Scientist: The target is a DNA-binding transcriptional regulator of the FrmR family, from Actinomycetota.

Target sequence: MSGTTKGDLFLRLRRIEGQIRGISKMVEEDRYCPEILDQVSAATRALERVALAILDDHVSHCVVEAVKLGGEEQEAKLREASTAIARLVRT

Starting minibinder: NGNGIISFELALEAIKRFLKLVLKLIEDGEFDKSAIKKIYEIDKDQFDQLIEDNDSEDVDQDIIEELEEILEEFKEIINS

The two are predicted to dock like this:
Amino acid sequence: MSGTTKGDLFLRLRRIEGQIRGISKMVEEDRYCPEILDQVSAATRALERVALAILDDHVSHCVVEAVKLGGEEQEAKLREASTAIARLVRT
Amino acid sequence: NGNGIISFELALEAIKRFLKLVLKLIEDGEFDKSAIKKIYEIDKDQFDQLIEDNDSEDVDQDIIEELEEILEEFKEIINS
């Protein structure tokens, strides 16, 4: 994982930690449930974007490595990228 | 509905980003034609399955059209 990608992920995850703490506080305060659900939805979307960023970094690595290969090894490396995408979509 | 970690819209984005990167590097001559064909077969099937599984979802048609254009470009390269 690249250093720039890693730093960005740390910042996003810390923000998500704050979102989750905010949700906990809303529950403690007995806030209107649909408002809490909106914040849960926002945190879920934020985590989805983190997963996409991790996947994108992995896929980019696979493609770069595939360039250095040939024949069946190149096919296998590119297939590894396709498989990683499929896993996140279907889990 | 699909129960994946990422939404239908983000899944399409992931496939698009991957295929655009591969396509760019094909222009630079970096890949064997057999590898290009294999990726087309796998990711065309993945795209079609996503569309079928989510046919009732409201999604930006521009990303679907863009993906269809990218896949057609792969097909043309394979058949050239």

Colleague: All structures and binding outcomes here are computed rather than measured.

Scientist: Which way does E30K in the binder shift affinity?

Colleague: Downward, by the prediction, so the starting sequence remains the working design. Either residue at this loop position touches target V67 and hydrogen-bonds through its backbone to target Q74, so local contacts don't explain the drop. Elsewhere, binder I5 and S34 lose hydrogen bonds to the target.

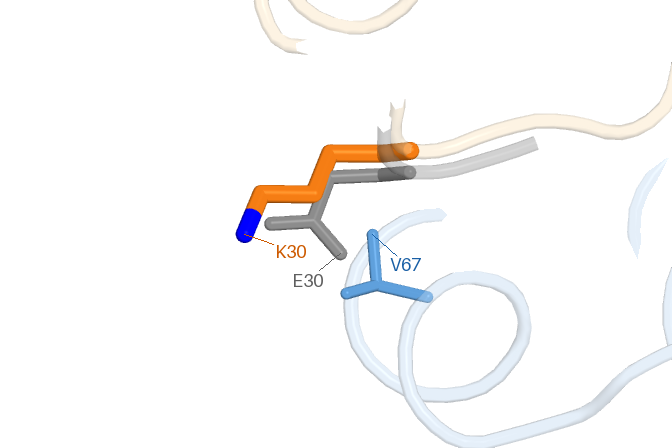
Binder E30K beside target V67, with the old side chain gray, the new one orange and target residues blue. In every panel, a dashed line is a polar contact in that particular model; the text goes by what most predictions agree on, which may be fewer bonds.

Scientist: Do S7L and R17M together do anything to binding?

Colleague: Yes, they are predicted to weaken it, and neither is kept. In the binder's first helix, M17 trades arginine's unfavorable closeness to target R49 for contact with target L52 and D56. But L7, in the opening loop, only grazes the target, and nearby binder I5 loses its hold on target L88 and T91. Either mutation could be responsible.

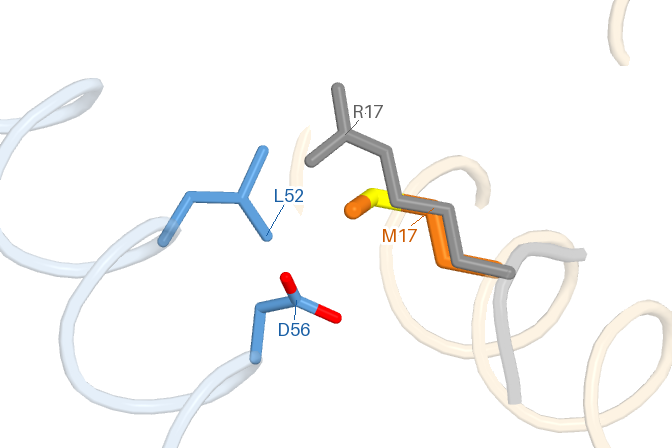
Binder R17M with target L52 and D56.

Scientist: Would the D43E variant bind less well than the working design?

Colleague: No, it is expected to bind better, and it becomes the working design. Both acids hydrogen-bond to target S82 from the binder's second helix. Glutamate's extra reach may let the helices settle differently: binder R17 gains a salt bridge with target D56 and binder K38 meets target E75, although binder S34 and Q46 lose hydrogen bonds.

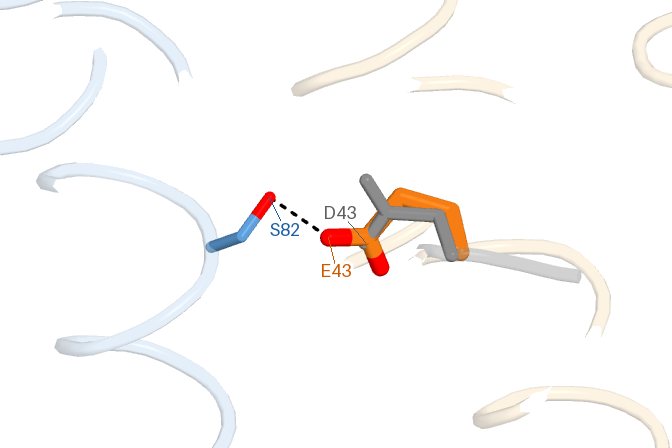
Binder D43E with target S82.

Scientist: Briefly, N1M with R17E?

Colleague: Predicted binding suffers, so both are discarded. The binder's first residue goes from brushing target R90 to having no stable contact. E17 gives up the salt bridge and puts a negative charge near target D56. That seems the likelier cause, though the mutations aren't separated.

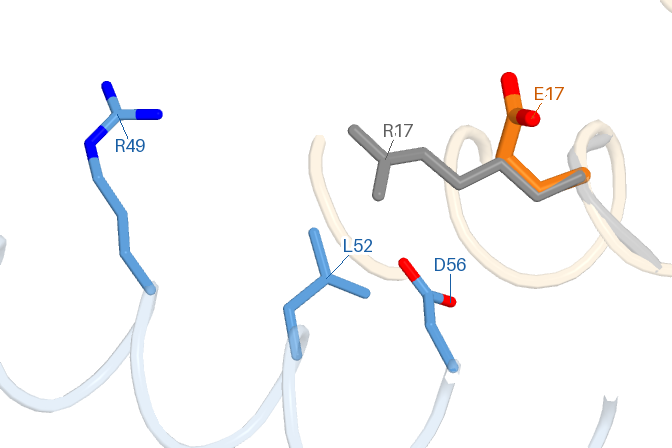
Binder R17E with target R49, L52 and D56.

Scientist: Where do D32N and A35G take affinity?

Colleague: It likely drops, and the working design stands. In the loop between the binder's helices, N32 keeps its backbone bond to target Q74 but lacks aspartate's hydrogen bond to the backbone of target G71. G35 loses most of alanine's contact with target E75, and glycine tends to destabilize helices. Either change could loosen this end.

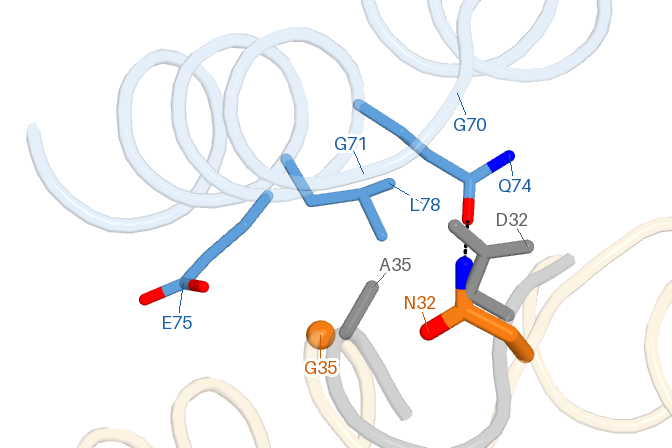
Binder D32N and A35G near target G71, Q74 and E75.

Scientist: Do A14L and I42V make any difference?

Colleague: Yes, modelled binding weakens, so neither stays. Leucine in the binder's first helix rests against target L52, L55 and I85, which alanine hardly reached. In the second helix, the shorter valine loses isoleucine's contact with target R79. That loss may outweigh the gain, or leucine may crowd the site.

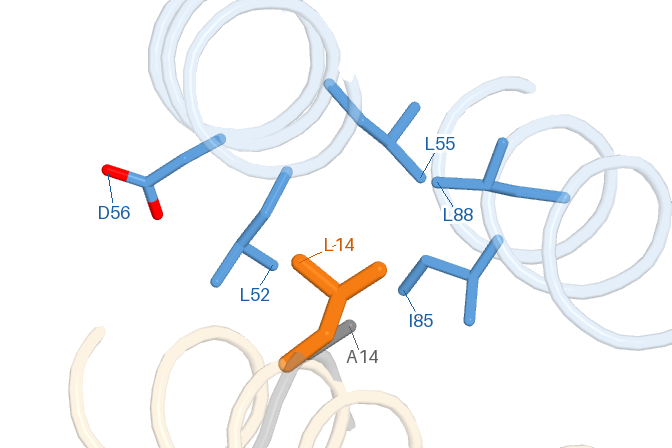
Binder A14L with target L52, L55 and I85.

Scientist: With E43 in place, would E30K bind less well?

Colleague: No, about as well in the prediction, and it isn't adopted. The contact with target V67 and the backbone bond to target Q74 persist, and neither needs a particular charge.

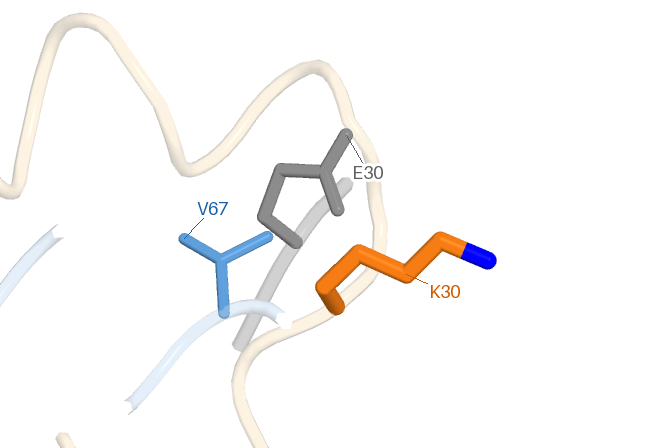
Binder E30K beside target V67.

Scientist: In short, what about N1Y with F18W?

Colleague: They badly impair predicted binding and are dropped. Y1 makes no lasting contact. Binder F18, in the first helix, sits among target V59, V63, A81, S82 and I85. Tryptophan keeps these except S82, but binder L21, V22 and F31 lose contacts with target S60, V63 and A66, respectively. The larger ring may wedge the surfaces apart, though it isn't tested alone.

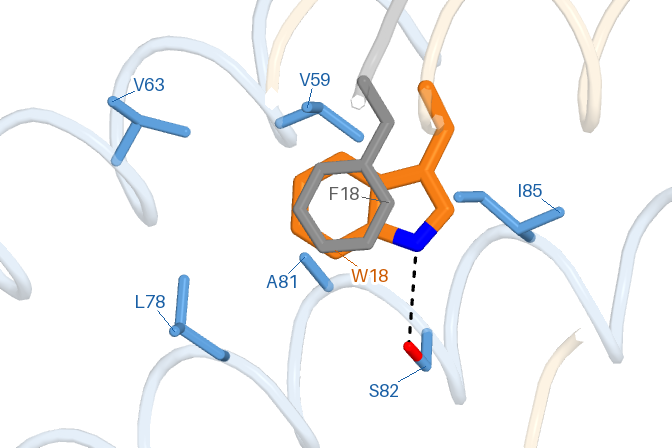
Binder F18W among target V59, V63, A81, S82 and I85.

Scientist: Which direction do you predict for L10I with S34K?

Colleague: Upward; affinity likely rises, and both join the working design. In the binder's first helix, I10 reaches target R49 and L52 as well as the E48 that leucine touched. Binder S7 gains hydrogen bonds to target E48, while binder I5 releases target L88. In the second helix, K34 only skims target E75, where serine had no stable contact. The contacts point toward isoleucine's branched shape, but lysine's charge could also help.

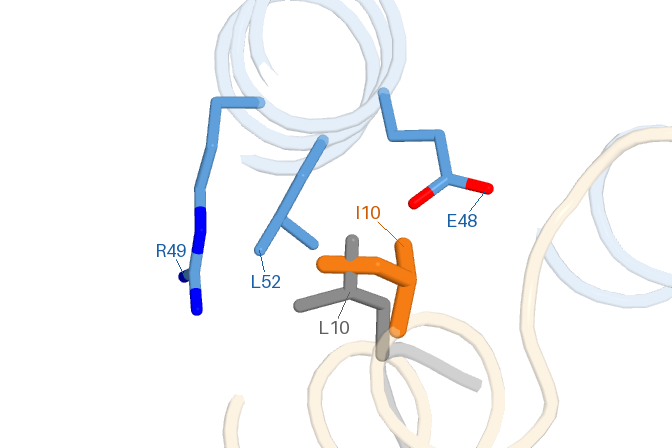
Binder L10I with target E48, R49 and L52.

Scientist: Does A11K do anything to binding?

Colleague: Yes, it strengthens computed binding and is carried forward. Like alanine, this first-helix lysine touches target V89, but it also hydrogen-bonds to that residue's backbone. Binder I6 gains a backbone bond with target T91. Lysine seems suited to the end of the target's helix, where carbonyl oxygens are typically exposed.

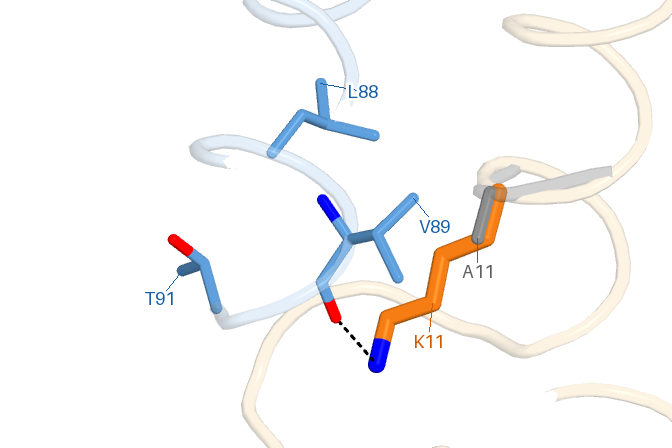
Binder A11K with target L88, V89 and T91.

Scientist: Would E30K bind less well than this updated working design?

Colleague: No, the predictions are about level, so E30 stays. K30 keeps the backbone bond to target Q74 and picks up target V67, while binder L25 loses V67. The exchange may simply cancel out.

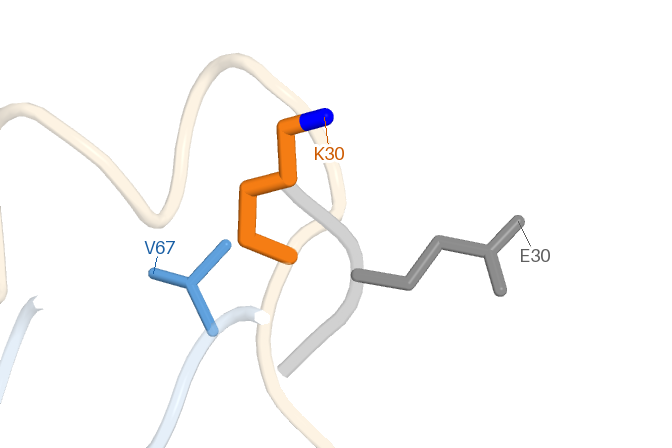
Binder E30K next to target V67.

Scientist: Briefly, I10M with L21P?

Colleague: They impair predicted binding, and both are set aside. M10 retains target E48 but loses R49 and L52. P21 abandons leucine's contacts with target S60 and V63, and proline probably distorts the binder's first helix. The backbone bonds from binder I5 and I6 to target T91 also disappear. Both mutations are plausible causes.

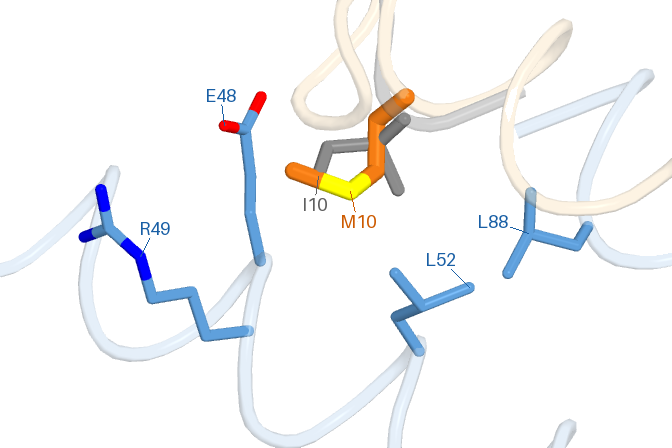
Binder I10M with target E48, R49 and L52.

Scientist: How does L50K shift affinity?

Colleague: It likely falls, so L50 remains in the binder's second helix. Lysine still touches target V89, but a charged side chain is probably a poorer partner for valine. Binder I5 and I6 again lose their backbone bonds to target T91, although binder K11 gains a hydrogen bond there.

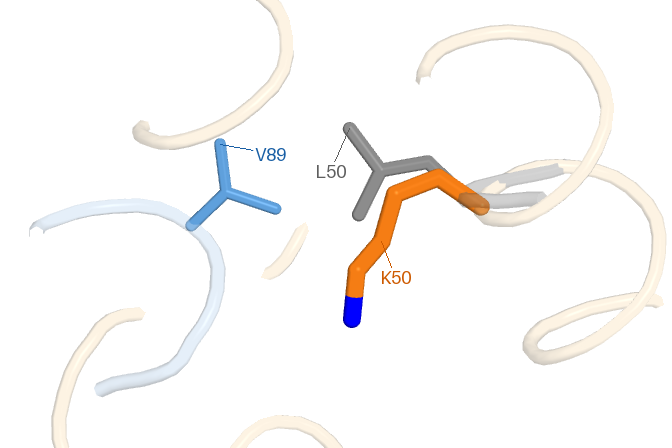
Binder L50K beside target V89.

Scientist: Do F31L and A35S change anything?

Colleague: Not really; the pair is predicted to be neutral and isn't kept. In the binder's connecting loop, L31 holds target A66, V67 and Q74 but loses phenylalanine's reach to L78. S35 stays against target E75 and adds a hydrogen bond to target Q74. They might offset each other, or each might matter little.

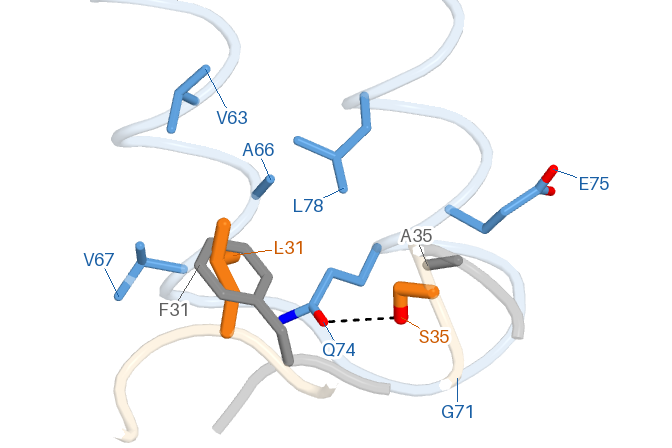
Binder F31L and A35S with target A66, V67, Q74, E75 and L78.

Scientist: Would E30K with F31L bind less well?

Colleague: No, it should bind about as well, and the working design is unchanged. L31 again loses target L78, while K30 touches target V67 and loses the backbone bond to target Q74. Leucine thus appears tolerable at binder position 31 even without S35.

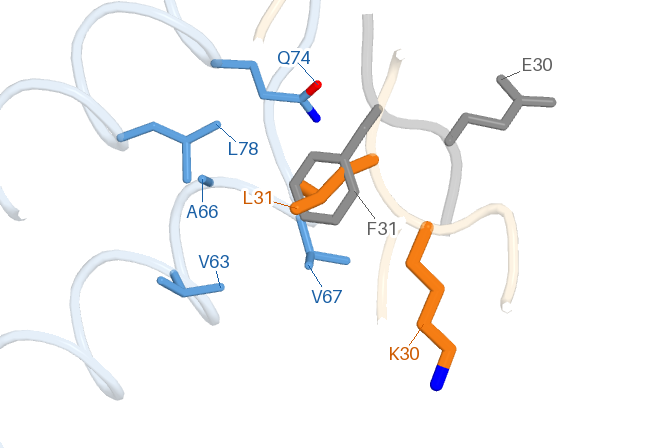
Binder F31L and E30K with target A66, V67, Q74 and L78.

Scientist: K11F?

Colleague: It greatly impairs predicted binding, so K11 stays. Phenylalanine touches target I85, A86 and V89 but cannot make lysine's hydrogen bond to the V89 backbone. Binder I5 and I6 also lose their bonds to target T91. Alanine lacked lysine's bond too, so the size of the drop suggests the ring itself disturbs the binder's opening loop.

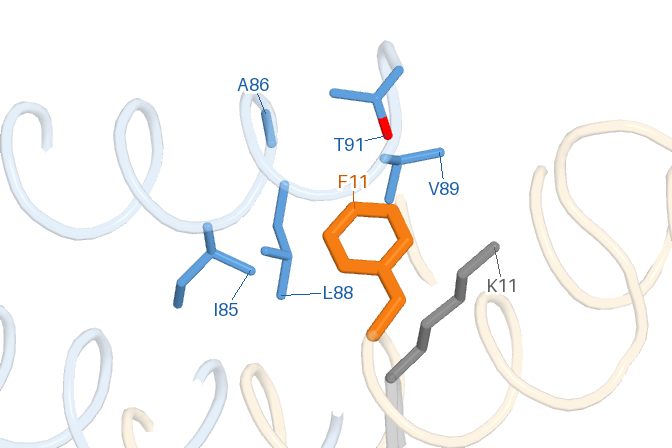
Binder K11F with target I85, A86, V89 and T91.

Scientist: Which way does affinity move with I10S and K11Y?

Colleague: Sharply downward in the prediction, and neither is adopted. The small S10 keeps target L52 but loses E48 and R49. Y11 lies against target I85 and V89 without lysine's hydrogen bond, and the binder's opening loop switches its backbone bonds from target T91 to L88 and R90. This echoes K11F, though serine may contribute.

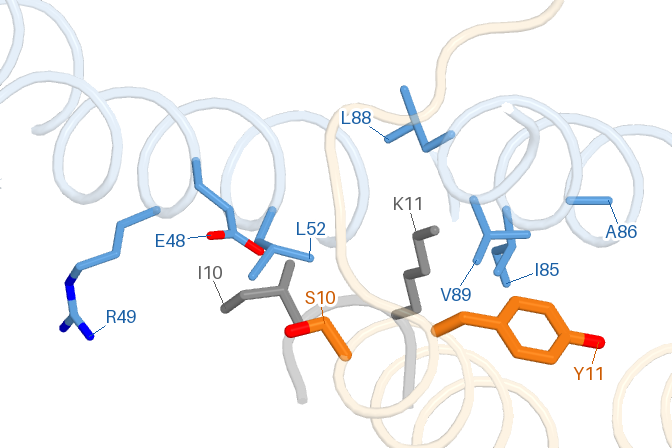
Binder I10S and K11Y with target E48, R49, L52, I85 and V89.

Scientist: Which design is best overall?

Colleague: The one carrying L10I, A11K, S34K and D43E. It is predicted to bind far better than the start, with a confidently modelled interface.

Final sequence: NGNGIISFEIKLEAIKRFLKLVLKLIEDGEFDKKAIKKIYEIEKDQFDQLIEDNDSEDVDQDIIEELEEILEEFKEIINS

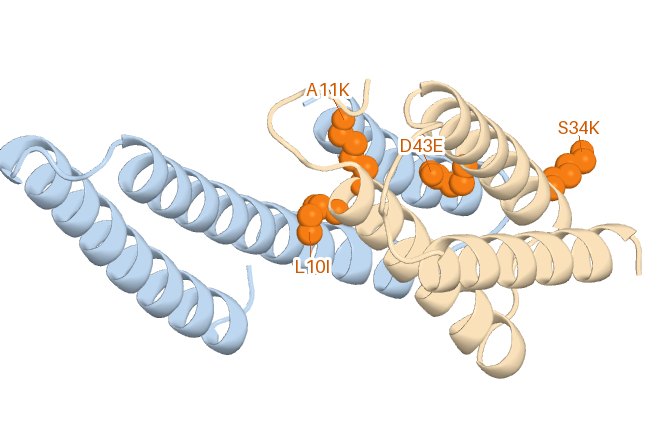
The final complex, with the target pale blue, the binder pale orange and side chains that differ from the start as orange spheres.

Scientist: So what does this target want from a binder?

Colleague: The predictions favor nonpolar contacts along its helices, secured by polar ones. On the binder, that means F18 in the patch around target V59, V63 and I85, L21 against target S60 and V63, I10 against target E48, R49 and L52, and L50 against target V89. Phenylalanine or leucine serves at binder position 31, beside target A66 and V67.

The favored polar partners are binder K11 for the backbone of target V89, binder E43 for target S82, and binder R17 for target D56. Backbone pairing of binder I5 and I6 with target T91 also looks valuable, since predicted binding falls in each variant that loses it.

The predictions argue most directly against an aromatic ring at binder position 11 and lysine at 50, while lysine at 30 brings no gain. Tryptophan at 18, proline at 21, glutamate at 17, glycine at 35 and serine or methionine at 10 also look best avoided, though each appears only alongside another mutation.